User: The target is segregation and condensation protein B: MSRQSAPEVRESVAPEDDSTAASARSARSAAEVPDVDVDDLPGGLAAALEAILMVAEAPVALPRLAAAVQRPAPVVADVLAALAAEYRGDEGARPRGFELREGAEGWRFYSRPALADVVGRFVLEGQSSRLSQAALETLAVIAYRQPVTRGQVSAVRGVNVDGVVRTLLARGLVAETGQDPTSGASLFGTTGEFLDRMGWTSLDELPALAPHLPGVEAVGELDGLAVD

The starting nanobody, numbered sequentially along its chain, is: QVQLQESGGGLVQPGGSLRLSCAASGFPFMELTMSWVRQAPGEGREWVSSITGVVAFTYYDDSVKGRFTIARDNVKNTLYLLMDSLKSDDTAVYYCTTARIDRRSGFVVHVWGQGTQVTVSS

Predicted starting complex, target first:
Amino acid sequence: MSRQSAPEVRESVAPEDDSTAASARSARSAAEVPDVDVDDLPGGLAAALEAILMVAEAPVALPRLAAAVQRPAPVVADVLAALAAEYRGDEGARPRGFELREGAEGWRFYSRPALADVVGRFVLEGQSSRLSQAALETLAVIAYRQPVTRGQVSAVRGVNVDGVVRTLLARGLVAETGQDPTSGASLFGTTGEFLDRMGWTSLDELPALAPHLPGVEAVGELDGLAVD
Amino acid sequence: QVQLQESGGGLVQPGGSLRLSCAASGFPFMELTMSWVRQAPGEGREWVSSITGVVAFTYYDDSVKGRFTIARDNVKNTLYLLMDSLKSDDTAVYYCTTARIDRRSGFVVHVWGQGTQVTVSS
């Protein structure tokens, strides 16, 4: 994989060879980072970007990625978009279980939303016991309507939800997010880490839970809350 | 099949303007970083401008900054280069391009259009 000291676009059939990239040692950044020629590393620039993004805890802005790999920002953006396309399964590539996305705050890996049911079962099965259907329906209401009070959730569910909400709090799936300014009642929402790990950026990405929003779940669904 | 086709080139006087278009087909255009590259007679290829897919951050070579504008229309799958205040030094064949990961080798390769000629002369 070839790199140059200035932004440059390569031919589509890899007409560039390693000699150009090796001779185009990257210019020192203003941060005085030691010179790193990512073309000398296993997998080149693409692999270096993957490695950085794998350990990042938040989106990484393009200028930060460019500085880290000592390549011009347009070259890095070009490679990031190509990687994202490959992970999507473009042009016959094997679709991955993750995606690489560009946001306003930078680039980040996300779990593929189409696999949210599988990932959700894994996350929830890591609890000491299974959540009841009532708990799952209550979680869906909170996720869909957050921020919400217990009263608002109870109104949607048609039942008392105090025990189920306590279970969801204890499991770390929901949290108090503030107080309703009118009533003073606690407001609840889903934990950010749960949604972030699922790759969801909005409630519209909860298709696996939405068809089960209740108006009909009876007290008999409390069997799954025995561990409360 | 990924394909890129440039158009909109022509002969223009110094100080004039042109709008180049690049029609893209056969791939999910809206998320790819797209670039313009030019090649003057007897010279190597020179990067001109790039635009990212989702946020549409723009980047320009210093020689064109302030005179050229890159834009994209993700509904029409079309990349644009609006060129103002053209100079004779802008005479070149202009190409649009995007990067891909080659499935067999794992290397970055580029898809290129056929190019469109821009000639700036009095």

Expert: Every structure and binding effect here is predicted by computer, not measured.

User: If the binder carries F57L, how does it fare against the target?

Expert: Likely better than the start, so this becomes the working design. In CDR2, Phe57 only grazes the target's Glu102 and Ala104, and Leu57 is just as lightly engaged with Leu62 and Glu102. The binder shifts, and its Leu32 eases off target Ala81. These contacts don't explain the gain.

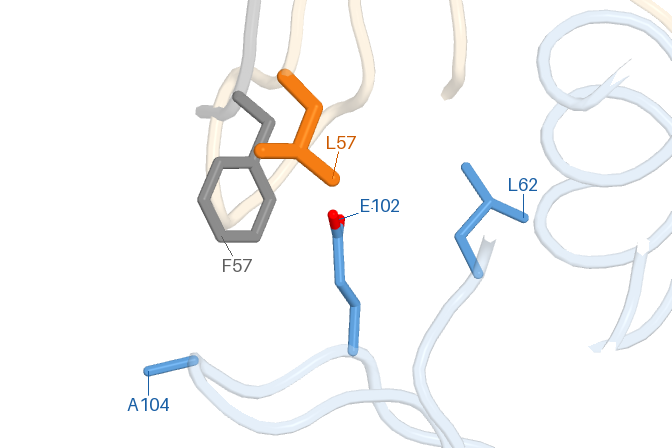
F57L near target Leu62, Glu102 and Ala104, with the old side chain gray, the new one orange and target residues blue. In every panel, a dashed line is a polar contact in that particular model; some don't hold up in repeat predictions, and the text doesn't count them.

User: Does V54N with S105H improve affinity?

Expert: No, predicted affinity drops sharply, and neither swap is kept. Val54 in CDR2 rests against target Glu102 and hydrogen-bonds to it through the backbone, while Ser105 in CDR3 has no lasting contact. The variant cannot be placed reliably on the target. Polar asparagine may suit the spot poorly, but either swap could be responsible.

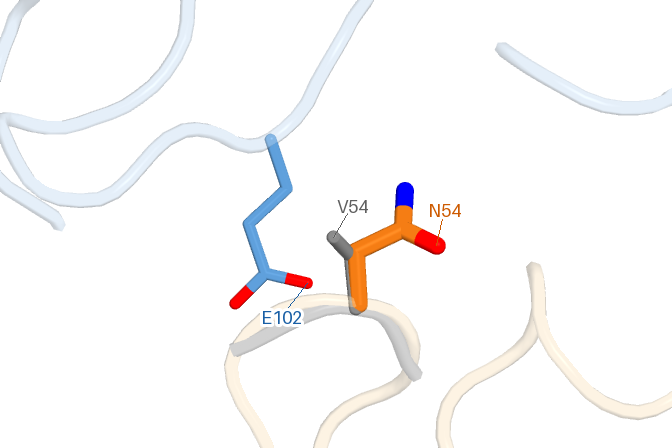
V54N overlaid on the earlier pose, beside target Glu102.

User: Would you expect A99S with R100L to destabilise the complex?

Expert: Yes, it is likely much less stable, so the working design stands. In CDR3, Ala99 sits against the target's helical Asp78, and Arg100 forms a salt bridge with its loop residue Glu91. No dependable pose emerges for the variant. Leucine cannot pair with a carboxylate, a plausible cost, though the serine's effect can't be separated from it.

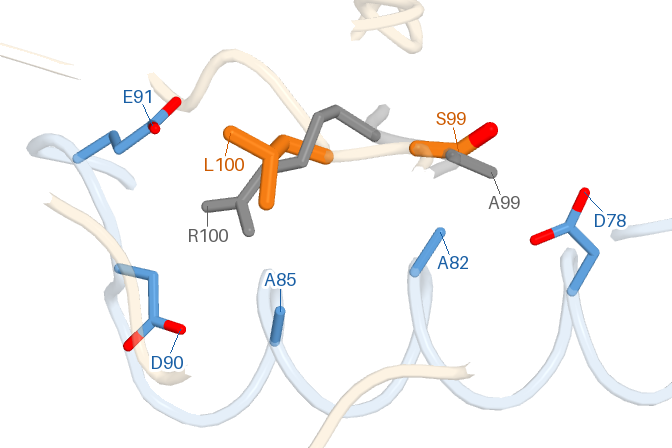
A99S and R100L overlaid on the earlier pose, near target Asp78 and Glu91.

User: Would ordering P28H with A56G give me a better binder?

Expert: Yes, a better one is predicted, and both swaps join the working design. Pro28 in CDR1 simply leans on target Asp90, whereas His28 hydrogen-bonds to Asp90 and Arg88 and lies against the arginine. Binder position 56 only brushes target Glu102 either way, and a shift brings framework Trp47 onto target Pro7. Histidine's polar ring may suit this charged patch, although neither swap is tested alone.

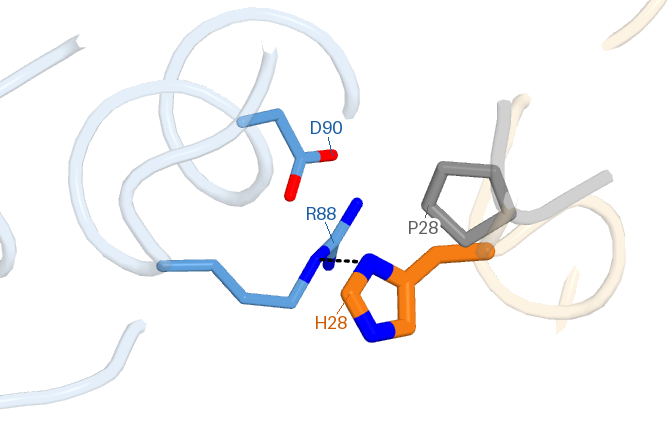
P28H beside target Arg88 and Asp90.

User: Would H110Y strengthen the binder's grip?

Expert: No, modelled binding stays roughly where it is, and His110 remains in CDR3. Both side chains hydrogen-bond to target Asp78. Tyrosine adds packing there, but the binder moves and its Trp47 leaves target Pro7. Either polar ring seems able to do the job.

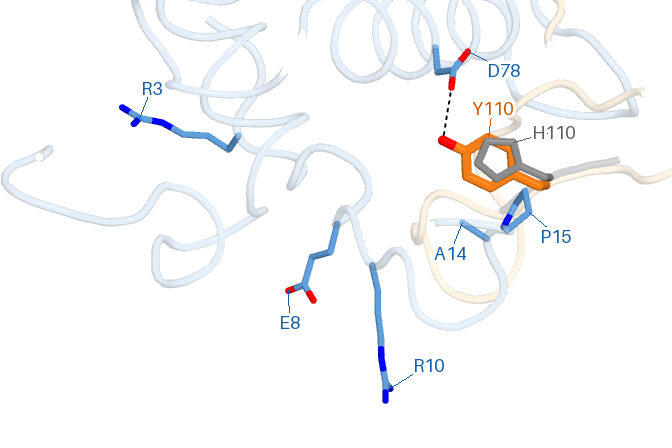
H110Y with target Asp78 and N-terminal residues including Glu8 and Arg10.

User: Does V54R favour or disfavour binding?

Expert: It is predicted to do neither, so Val54 stays. Arginine keeps the backbone hydrogen bond to target Glu102, but loses valine's packing and gains no salt bridge. In the shifted pose, binder Glu31 loses its salt bridge to target Arg88, and the Trp47 contact with target Pro7 goes too. A nearby opposite charge doesn't guarantee a gain.

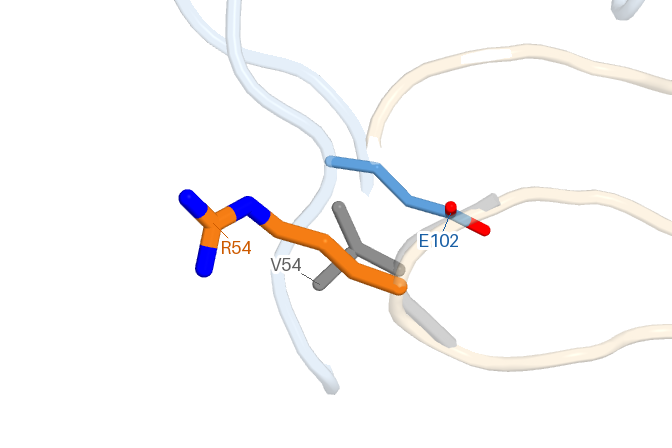
V54R beside target Glu102.

User: How would a binder carrying V55Y compare with the working design?

Expert: Likely worse, so it is set aside. Val55 in CDR2 nestles against target Glu102 and Gly103, with its backbone bonded to Glu102. Tyrosine reaches further and bonds to the backbone of target Ala104, but Glu102 loses its hydrogen bonds from both this position and binder Thr52. The large ring may be pushing CDR2 out of place.

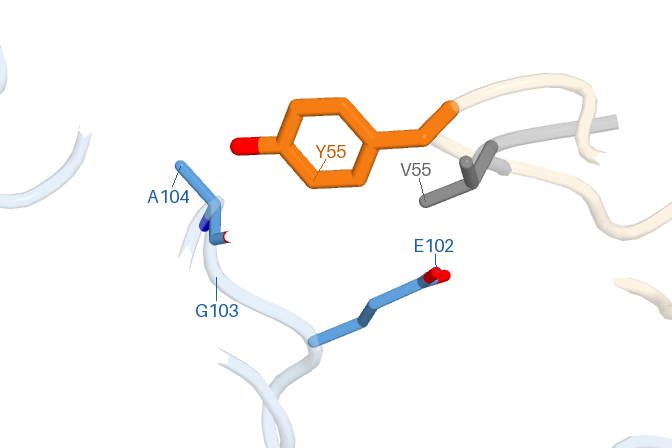
V55Y with target Glu102, Gly103 and Ala104.

User: Does affinity improve with H28D and V55R?

Expert: No, computed affinity falls steeply, and both are dropped. Binder His28 bonds to target Arg88 and Asp90, and Val55 holds target Glu102, but their replacements yield no trustworthy pose. Aspartate might be repelled by Asp90, and arginine might be too bulky for valine's place.

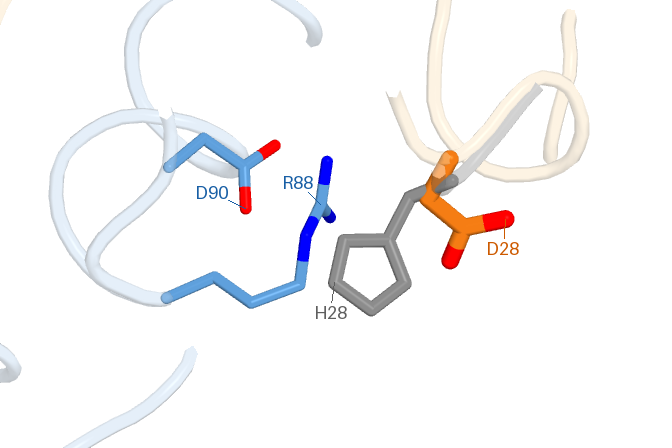
H28D overlaid on the earlier pose, near target Arg88 and Asp90.

User: Would H28D with R103M destabilise the complex?

Expert: Yes, likely severely, so the working design is unchanged. Arg103 in CDR3 hydrogen-bonds to the target backbone at Glu91 and Gly92 and lies along Gly92 and Ala93. Methionine's side chain cannot donate those bonds, and the variant's placement is uncertain. H28D now features in two large losses, which makes it suspect without isolating it.

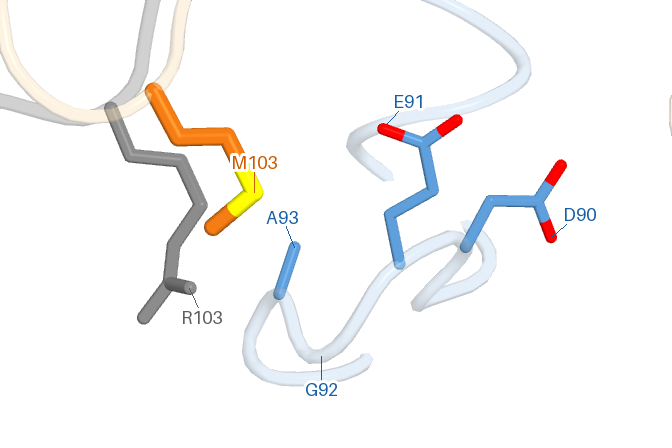
R103M by the target loop from Asp90 to Ala93.

User: Would I get a better binder by ordering L32R with T98Y?

Expert: Yes, it is expected to bind better, and both swaps are carried forward. Leu32 in CDR1 only skims target Ala81 and Arg88, while Arg32 presses on Ala81 and forms salt bridges with Asp90 and Glu91. In CDR3, Thr98 hardly reaches target Asp78, while Tyr98 hydrogen-bonds to target Glu91.

There are costs: Arg32 sits near the target's positive Arg88, and binder His28 loses both hydrogen bonds as the pose adjusts. Engaging the acidic loop appears to outweigh them, with the credit belonging to the pair.

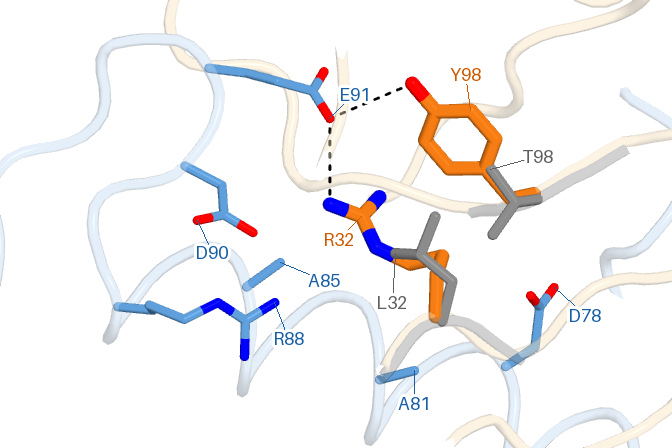
L32R and T98Y among target Asp78, Ala81, Arg88, Asp90 and Glu91.

User: Would H28T with V54I tighten the grip?

Expert: No, predicted binding is about the same, and neither is adopted. Like histidine, binder Thr28 touches target Arg88, and it adds a hydrogen bond to Asp90. Binder Ile54 reproduces valine's packing and backbone bond at target Glu102, as fits a similar branched, nonpolar side chain.

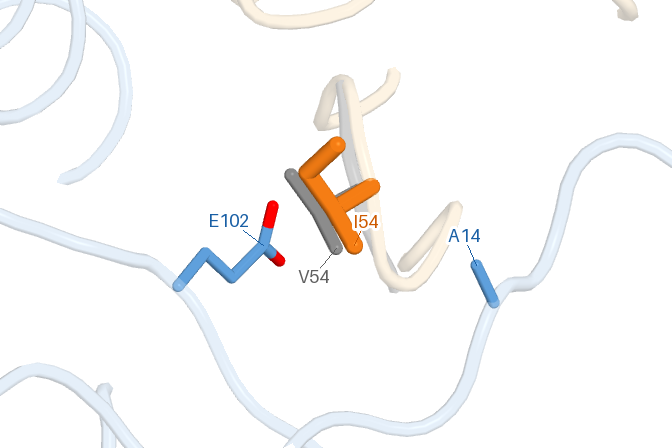
V54I near target Ala14 and Glu102, with the old binder overlaid on the new pose.

User: Comment on whether V54Y favours binding.

Expert: It disfavours binding in the prediction, so valine is retained. Tyr54 keeps the same contacts with target Glu102, but the binder resettles. Its His28 moves from target Arg88 to Asp90, and its Arg103 loses the bond to target Gly92. The cost of the ring may therefore arise elsewhere in the interface.

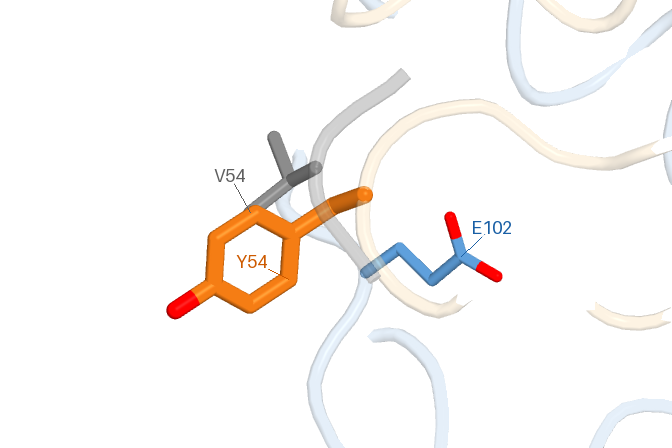
V54Y beside target Glu102.

User: Were the binder to carry T33R and H110N, how would it fare?

Expert: Likely far worse than the working design, which stands. Thr33 in CDR1 fits against target Ala77 and Asp78 and bonds to Ala77's backbone. Arg33 trades that bond for a salt bridge with Asp78. Binder Asn110 gives up histidine's bond to Asp78 and merely grazes target Gln4 and Ser5. The pose changes, and binder Thr52 releases target Glu102. The new salt bridge apparently cannot repay these losses, though the blame can't be divided between the swaps.

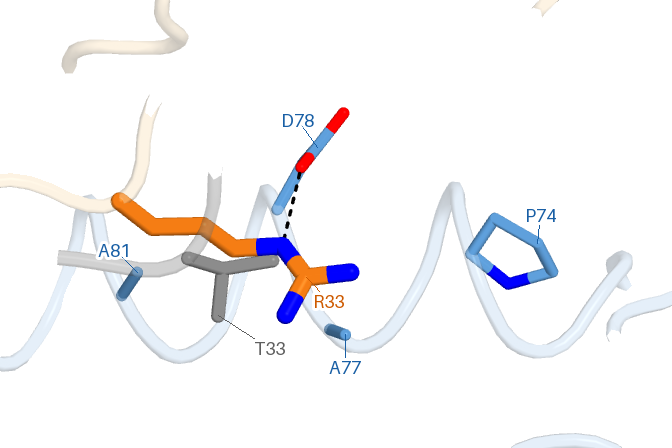
T33R against target Pro74, Ala77, Asp78 and Ala81.

User: Does H28T with V55G raise affinity?

Expert: No, predicted affinity drops, and neither is kept. Binder Thr28 has only a faint touch on target Arg88 and Asp90, and Gly55 loses valine's hold on target Glu102 and Gly103. Binder Thr52 and Val54 also let go of Glu102. Since H28T is tolerated alongside V54I, glycine is the likelier cause, perhaps by loosening CDR2.

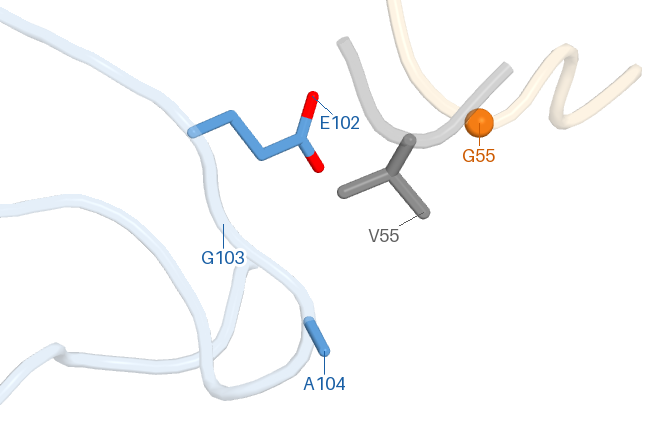
V55G with target Glu102, Gly103 and Ala104.

User: Which design is best overall?

Expert: The one carrying P28H, L32R, A56G, F57L and T98Y. It is predicted to bind far better than the start, with a confidently modelled interface: QVQLQESGGGLVQPGGSLRLSCAASGFHFMERTMSWVRQAPGEGREWVSSITGVVGLTYYDDSVKGRFTIARDNVKNTLYLLMDSLKSDDTAVYYCTYARIDRRSGFVVHVWGQGTQVTVSS

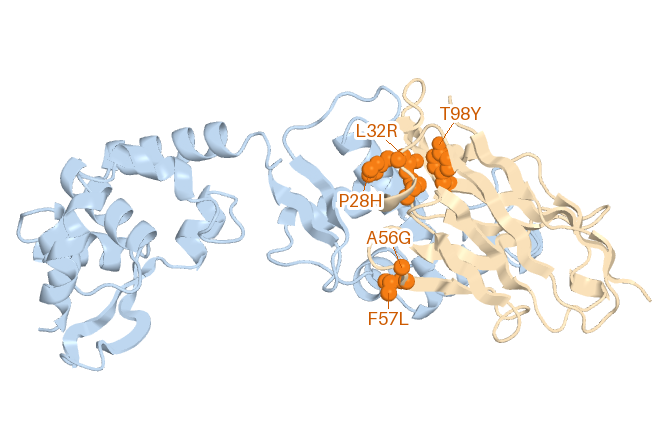
The final complex, with the target pale blue, the binder pale orange and side chains that differ from the start as orange spheres.

User: What does this target want from a binder?

Expert: The predictions favour positive charges and hydrogen-bond donors facing the target's loop from Asp90 to Ala93, supplied by binder Arg32, Tyr98, Arg100 and Arg103. Nearby, target Arg88 takes a salt bridge from binder Glu31 and accepts histidine or threonine at binder position 28.

Along the target helix, they favour compact binder residues, Thr33 and Ala99, and histidine or tyrosine at 110 to bond with target Asp78. Binder Trp47, Tyr59, Ile101 and Val108 add packing, though none is varied. Around target Glu102, they favour binder Thr52 as a hydrogen-bond partner and valines at 54 and 55, with isoleucine or arginine tolerated at 54.

In the binder, they argue against tyrosine at 54 or 55. Less certainly, because these swaps come in pairs, they also disfavour aspartate at 28, arginine at 33, asparagine at 54 or 110, glycine or arginine at 55, and removing Arg100 or Arg103.